# Side-chain changes at a minibinder interface with viral GroES

A protein surface that mixes nonpolar side chains, charges of both signs and exposed backbone poses several chemical problems at once. A binder has to fit its shape while compensating any polar group that it shields from water. The site examined here, formed by strands and loops of a viral co-chaperonin GroES, was a surface of this kind.

Target sequence: MQDLFSPIGDKLICLPVDQEEMSSGGIYLPDVDDKKSLKARVVATGKGFWAGTDMFIATTLKPGDVILYQRFSAQTIEYDGEEYHVIQERDVISKLNEKDGEK

Starting minibinder sequence: SNFDYPISREEARRIFDRLVREAERLLEEIENPQDRTNHRRYLNVLVRWYREGNMDELEARRQLLDMLDQSVEHMREIIRPERQ

This is the structural model for those sequences.
Amino acid sequence: MQDLFSPIGDKLICLPVDQEEMSSGGIYLPDVDDKKSLKARVVATGKGFWAGTDMFIATTLKPGDVILYQRFSAQTIEYDGEEYHVIQERDVISKLNEKDGEK
Amino acid sequence: SNFDYPISREEARRIFDRLVREAERLLEEIENPQDRTNHRRYLNVLVRWYREGNMDELEARRQLLDMLDQSVEHMREIIRPERQ
């Protein structure tokens, strides 16, 4: 699964999900890059990291999960024509439930 | 979850190829352009990762198949929503 990317620590490689944005009241506004909440699908995860010498903090998100995060928390990389966002699990706002997050 | 057994590389390849063909057919039926684009991009990424050898280990095979299977199920729900 993660042979192409082996993220370090709690890093996640994510494929952004395009979505419409609406202001309060239903008026469409242009995107403001660094302030909007983003949705993405996790395609690869790091295994976790050591906290000190005796506690391993394992990554809990799995490939396939859909997450909510802020743009400023993500680094952008490009591979083979696709843009991915790299995000630390600790910076993810929420995992979305399958029915609520998949559209 | 459908792949919680020691699936071989060869069987996983056959299942993956079948699911890709089904995903391609479903993509043609999705009316909402944003949904179609999002699922097309995801499929393209999964196919690329498969072709670049992301099936070498058992867990990698299971995860890749699970991801594609979930995408196919989501597309089916977009086209024909399940009743509660």

The 84-residue minibinder faced the target mainly with its second and third helices. Each variant carried one mutation and was compared with the best design so far. All structures and all changes in binding came from computation, and none was measured experimentally.

## Helix 2 along the target's strands and loops

Gln34Tyr gave a predicted gain in binding. In helix 2 of the binder, Gln34 had rested against target Asp18 and Gln19 and formed a hydrogen bond to the Asp18 backbone. Tyrosine gave up that bond but stayed against both residues and also reached target Glu20. Broader coverage of this loop by the aromatic ring probably outweighed the lost hydrogen bond. Tyr34 was carried forward.

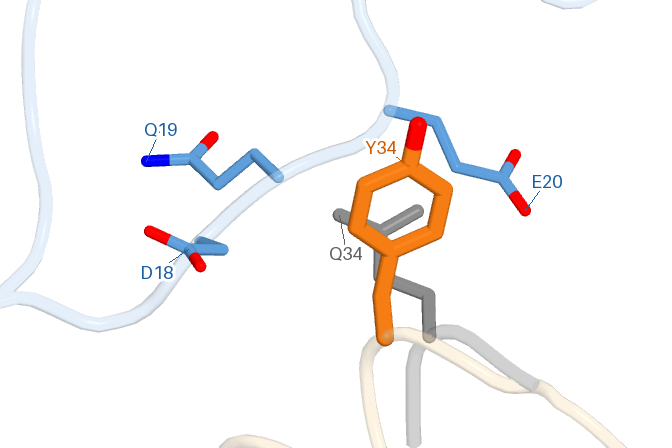
Gln34Tyr is shown with the old side chain in gray, the new one in orange and target Asp18, Gln19 and Glu20 in blue. Throughout, dashed lines are the polar contacts of just the one model drawn; the text goes by what most predictions agree on, which may be fewer bonds.

Arg41Pro made predicted binding far weaker. Binder Arg41 had lain against target Leu15, hydrogen-bonded to the backbone of Pro16 and formed a salt bridge with Glu82. With proline in its place, the binder could not be positioned reliably on the target. Proline lacks both the reach and the charge of arginine, and because it has no backbone amide hydrogen, it may also have distorted helix 2. Arginine was retained.

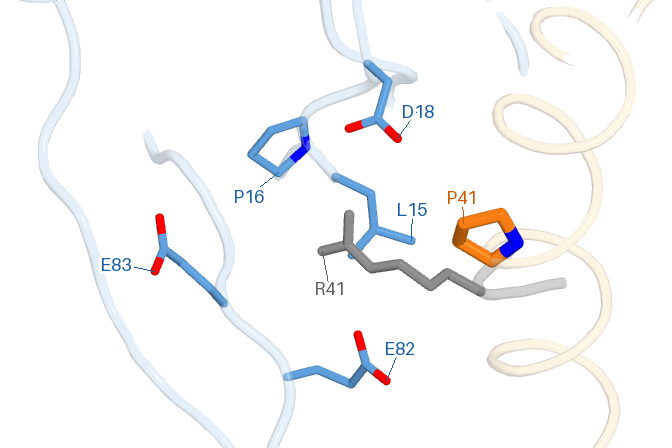
Binder mutation Arg41Pro is shown near target Leu15, Pro16 and Glu82.

Trp49Asn left predicted binding about the same. The tryptophan, farther along helix 2, had leaned on target Val43, whereas asparagine only grazed target Asp3 and Leu4. Elsewhere, binder Met67 gained a contact with target Met1, and binder Gln63 lost its contact with target Pro63. Either the large indole ring contributed little or the rearrangement offset its removal. The mutation was not kept.

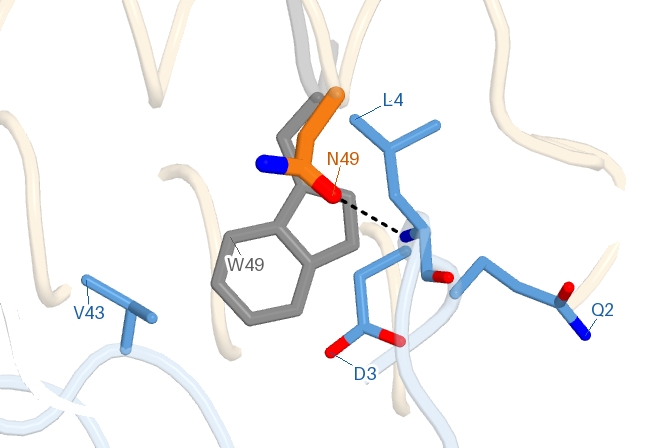
Trp49Asn is shown with target Gln2, Asp3, Leu4 and Val43.

## Helix 3 and the loop leading into it

Glu77Ile produced a large predicted loss. Glu77, in helix 3 of the binder, had made only glancing contact with target Lys99, yet the isoleucine variant yielded no dependable model of the complex. So slight a contact did not explain the size of the effect. Replacing a charged residue with a nonpolar, beta-branched one might have disturbed the helix or the local electrostatics. The design kept Glu77.

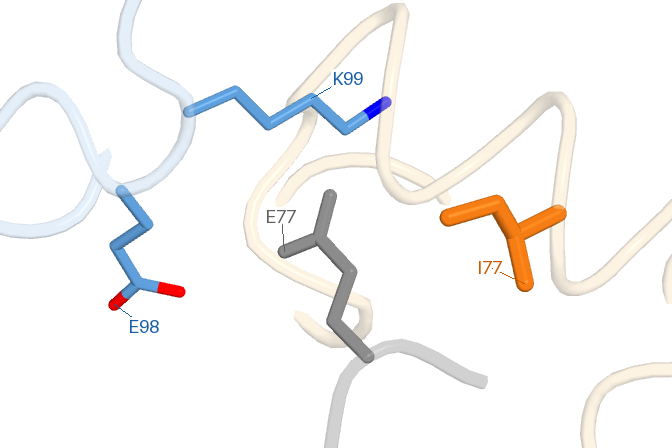
The Glu77Ile variant is laid onto the earlier design's pose, beside target Glu98 and Lys99.

Asn54Trp was computed to be unfavorable. Asn54 sat in the binder loop between helices 2 and 3, where it brushed target Met1. Tryptophan brushed both Met1 and Phe5 without settling against either. A large nonpolar ring with so little to cover may have been a liability, although these faint contacts left the cause uncertain. The variant was set aside.

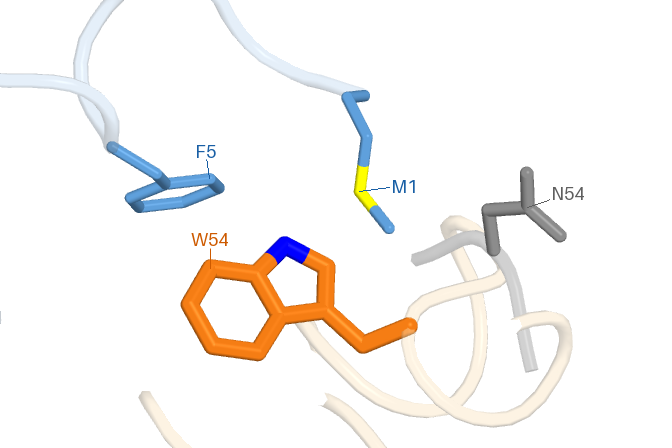
Asn54Trp is shown near target Met1 and Phe5, with the old binder laid onto the new pose.

Asn54Arg, at the same position, had no appreciable effect on predicted binding. Arginine lost the faint contact with target Met1 and found no consistent partner, while binder Gln70 gained packing and a backbone hydrogen bond at target Gly64. A long side chain was therefore tolerated here, perhaps because arginine, unlike tryptophan, is flexible and readily solvated. Asn54 remained in the design.

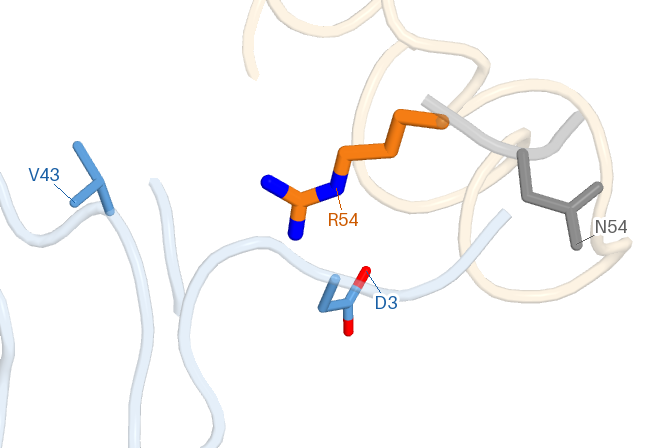
Asn54Arg is shown with target Asp3 and Val43, with the old binder superimposed on the new pose.

## The surface around target Leu15 and Arg41

Tyr42Ala was expected to hurt binding severely. From helix 2, binder Tyr42 had covered target Leu15, Arg41 and Val43, all of them strand residues. Once the ring was cut back to a methyl group, no bound arrangement could be assigned with confidence. Alanine was presumably too small to span the two aliphatic side chains and the hydrocarbon portion of the target arginine. Tyrosine was kept.

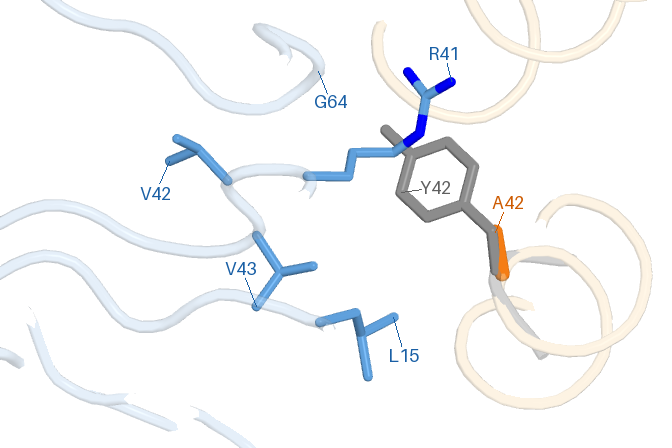
Tyr42Ala is shown facing target Leu15, Arg41 and Val43.

His74Glu made predicted binding far stronger. In the best design so far, His74 of helix 3 had formed a hydrogen bond with target Glu98. Glutamate switched partners and made a salt bridge with target Arg41, the residue that binder Tyr42 also contacted. Binder Gln70 additionally gained a hydrogen bond to the backbone of target Gly64. The new charge pair was the likelier source of the gain, since the same Gln70 bond had appeared with Asn54Arg without a net benefit. The best design so far became Gln34Tyr/His74Glu.

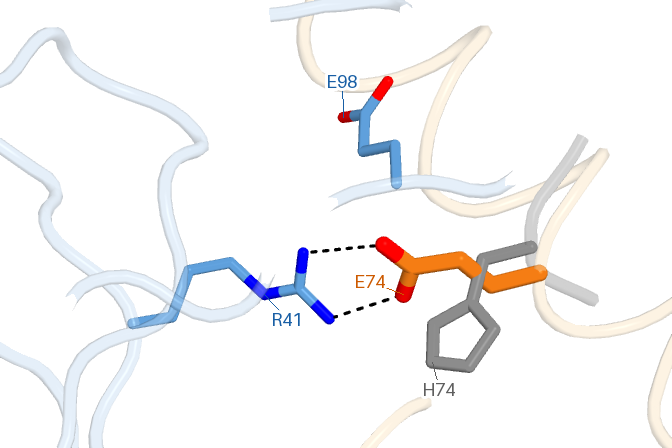
His74Glu is shown with target Arg41 and Glu98.

Gln70Asp led to a predicted loss. One helical turn from Glu74, binder Gln70 had been hydrogen-bonded to target Glu98 and to the backbone of target Gly64. Aspartate made neither bond and only skimmed target Lys99. Its side chain is shorter and cannot donate a hydrogen bond when ionized, and its negative charge may have been unwelcome near target Glu98. Gln70 stayed in place.

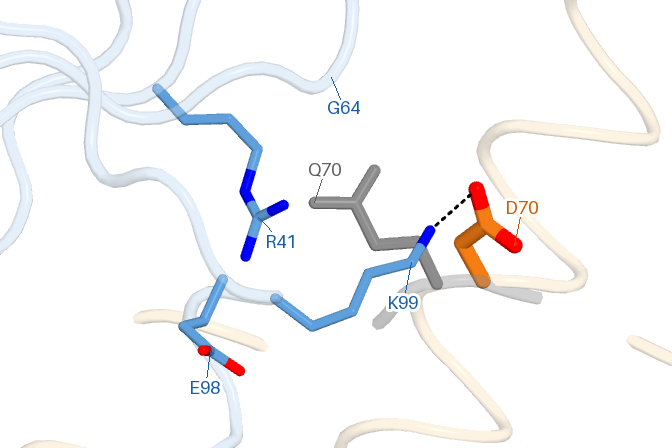
Gln70Asp is shown among target Arg41, Gly64, Glu98 and Lys99.

## The target loop at Val17 and Asp18

Asn38Tyr was computed to be strongly unfavorable. Asn38, in helix 2 of the binder, had fitted against target Val17 and Asp18 and hydrogen-bonded to the Asp18 backbone. The tyrosine variant had no trustworthy placement on the target and was dropped. A similar exchange of amide for ring had been favorable one turn away at position 34, which suggested that position 38 had less room or depended more on its hydrogen bond.

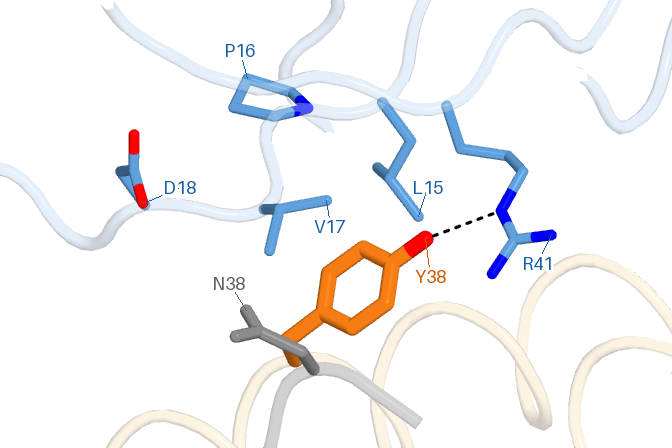
Asn38Tyr is shown beside target Leu15, Pro16, Val17, Asp18 and Arg41.

Asn38Met also caused a large predicted loss. The packing and backbone bond of Asn38 again gave way to a complex too uncertain to interpret. Because flexible methionine fared as poorly as tyrosine, the rigidity of a ring could not be the whole explanation. Both replacements were larger than asparagine and lacked its amide, pointing to a need for a compact hydrogen-bonding group. Asn38 was retained.

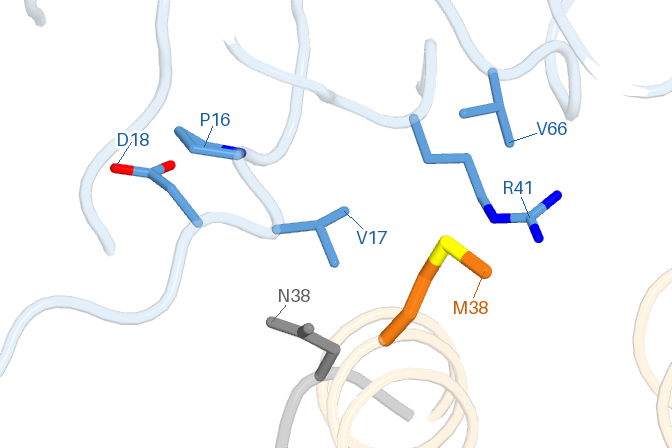
Asn38Met is shown with target Pro16, Val17, Asp18, Arg41 and Val66.

## The target's N-terminus and neighboring surface

Asn54Asp was neutral for predicted binding. In the best design so far, this binder loop residue lay just within reach of target Asp3, and aspartate made no lasting contact with the target. Together with the arginine variant, this indicated that the position accepted either charge and profited from neither. The mutation was not adopted.

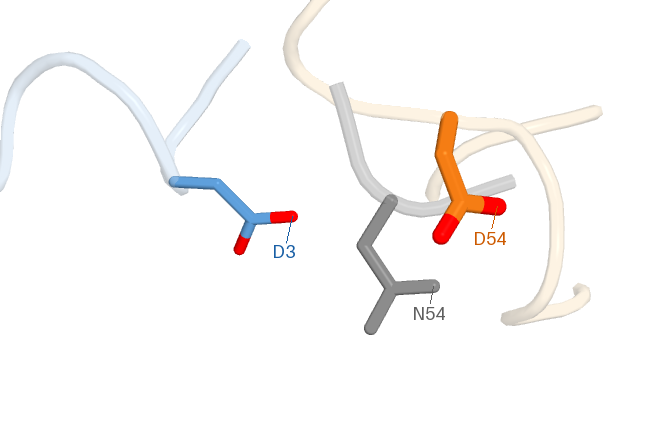
Asn54Asp is shown with target Asp3.

Trp49Met was expected to help binding. In the model of Gln34Tyr/His74Glu, binder Trp49 rested on target Met1 and no longer on Val43. Methionine instead lay against both target Leu4 and Val43. Its flexible, nonpolar chain probably fitted these aliphatic residues better than the rigid indole did. Removing bulk alone seemed insufficient, as polar asparagine had brought no gain, although it was tested in an earlier design. Gln34Tyr/Trp49Met/His74Glu became the best design so far.

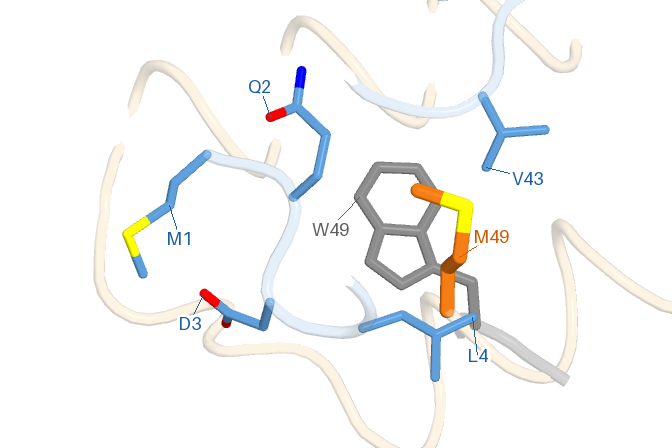
Trp49Met is shown with target Met1, Gln2, Asp3, Leu4 and Val43.

Glu57Ser made essentially no difference to predicted binding. Neither glutamate nor serine held a stable contact with the target from this binder loop position, consistent with a side chain lying outside the interface. The design kept Glu57.

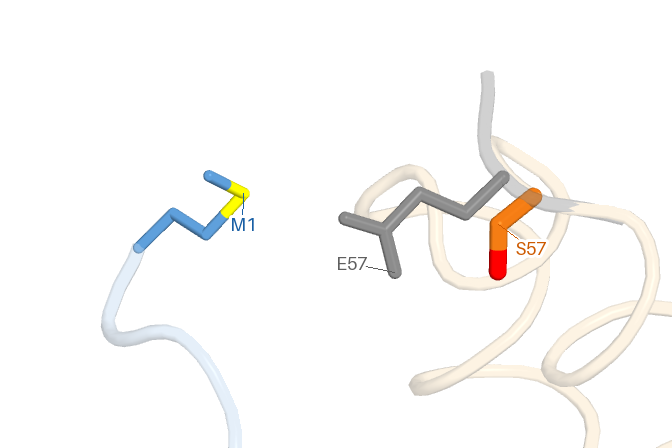
Glu57Ser is shown with target Met1.

## The acidic patch at target Asp80 and Glu82, and the Pro63 loop

Arg41Gly sharply weakened predicted binding. Binder Arg41 had still been lying against target Leu15 and pairing with Glu82, and without its side chain the binder's position on the target became uncertain. Glycine, like proline, tends to destabilize a helix. The two variants at this position therefore could not separate the loss of arginine's contacts from damage to helix 2. Arginine was again retained.

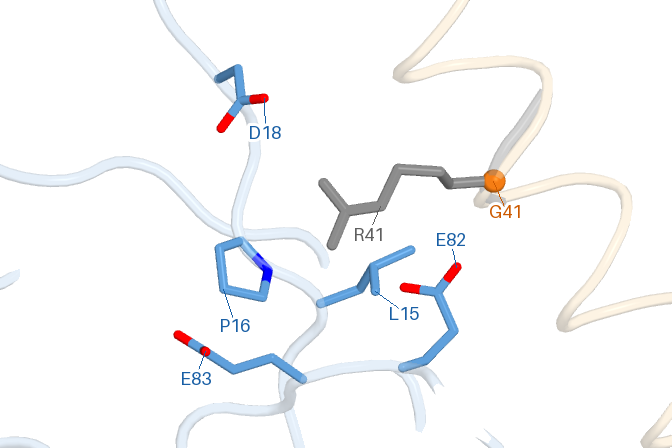
The binder's Arg41Gly variant is laid onto the earlier design's pose, near target Leu15, Pro16 and Glu82.

With Arg48Lys, predicted binding was about unchanged. Arg48 in helix 2 had contacted target Tyr79 and Asp80, forming a salt bridge with the latter. Lysine preserved the packing and salt bridge at Asp80 and exchanged the Tyr79 contact for one with target Leu4. Either long, positively charged side chain appeared to serve, and Arg48 was left in place.

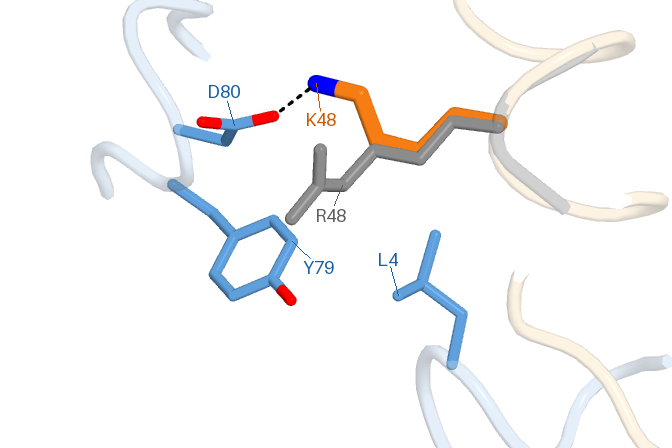
Arg48Lys is shown with target Leu4, Tyr79 and Asp80.

Gln63Glu brought neither a predicted gain nor a loss. Both side chains rested on target Pro63 from helix 3 of the binder. Glutamate also placed a negative charge near target Asp3, and binder Met49 lost its contact with target Val43. These apparent drawbacks had no clear cost, which the contacts did not fully explain, though the preserved packing on Pro63 may have mattered more. The mutation was not carried forward.

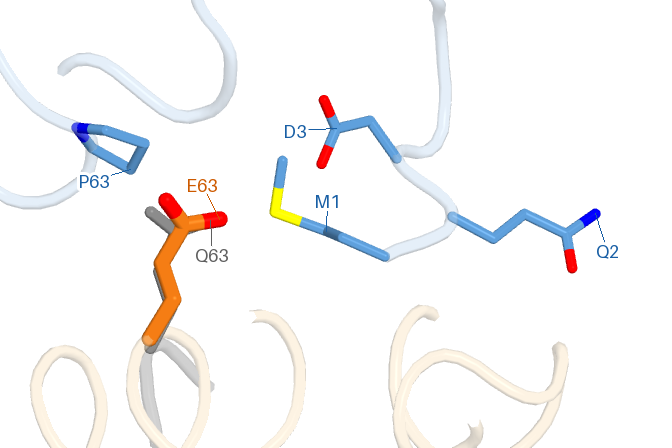
Gln63Glu is shown with target Met1, Gln2, Asp3 and Pro63.

## The interface as a whole

The best design overall was Gln34Tyr/Trp49Met/His74Glu. Its predicted binding was far stronger than that of the starting design, and its interface was modelled with confidence.

Final minibinder sequence: SNFDYPISREEARRIFDRLVREAERLLEEIENPYDRTNHRRYLNVLVRMYREGNMDELEARRQLLDMLDQSVEEMREIIRPERQ

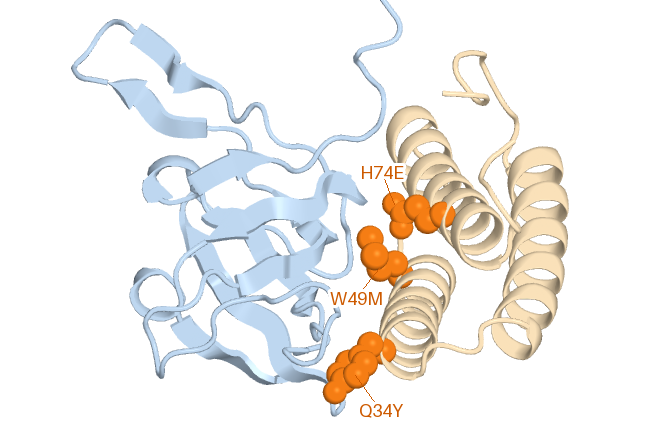
The final complex is shown with the target in pale blue, the binder in pale orange and the side chains from Gln34Tyr/Trp49Met/His74Glu as orange spheres.

The predictions favored an interface built around three positions in binder helix 2: a compact amide at 38 for the backbone of target Asp18, arginine at 41 for target Leu15 and Glu82, and tyrosine at 42 over target Leu15 and Arg41. On either side, they favored an aromatic ring at binder position 34 along the target's Asp18 to Glu20 loop and a flexible nonpolar chain at 49 against target Leu4 and Val43. Arginine or lysine at 48 suited target Asp80. Binder Val45 and Met67 added nonpolar contacts around target Val43 but were not varied.

In helix 3, the predictions favored glutamate at 74 to pair with target Arg41, a hydrogen-bond donor such as glutamine at 70 for the backbone of target Gly64, and, for unclear reasons, the original glutamate at 77. Binder positions 57 and 63 tolerated the polar replacements tried, as did 54. The changes to avoid, by these predictions, were proline or glycine at 41, truncation at 42, larger side chains without an amide at 38, aspartate at 70, tryptophan at 54 and isoleucine at 77.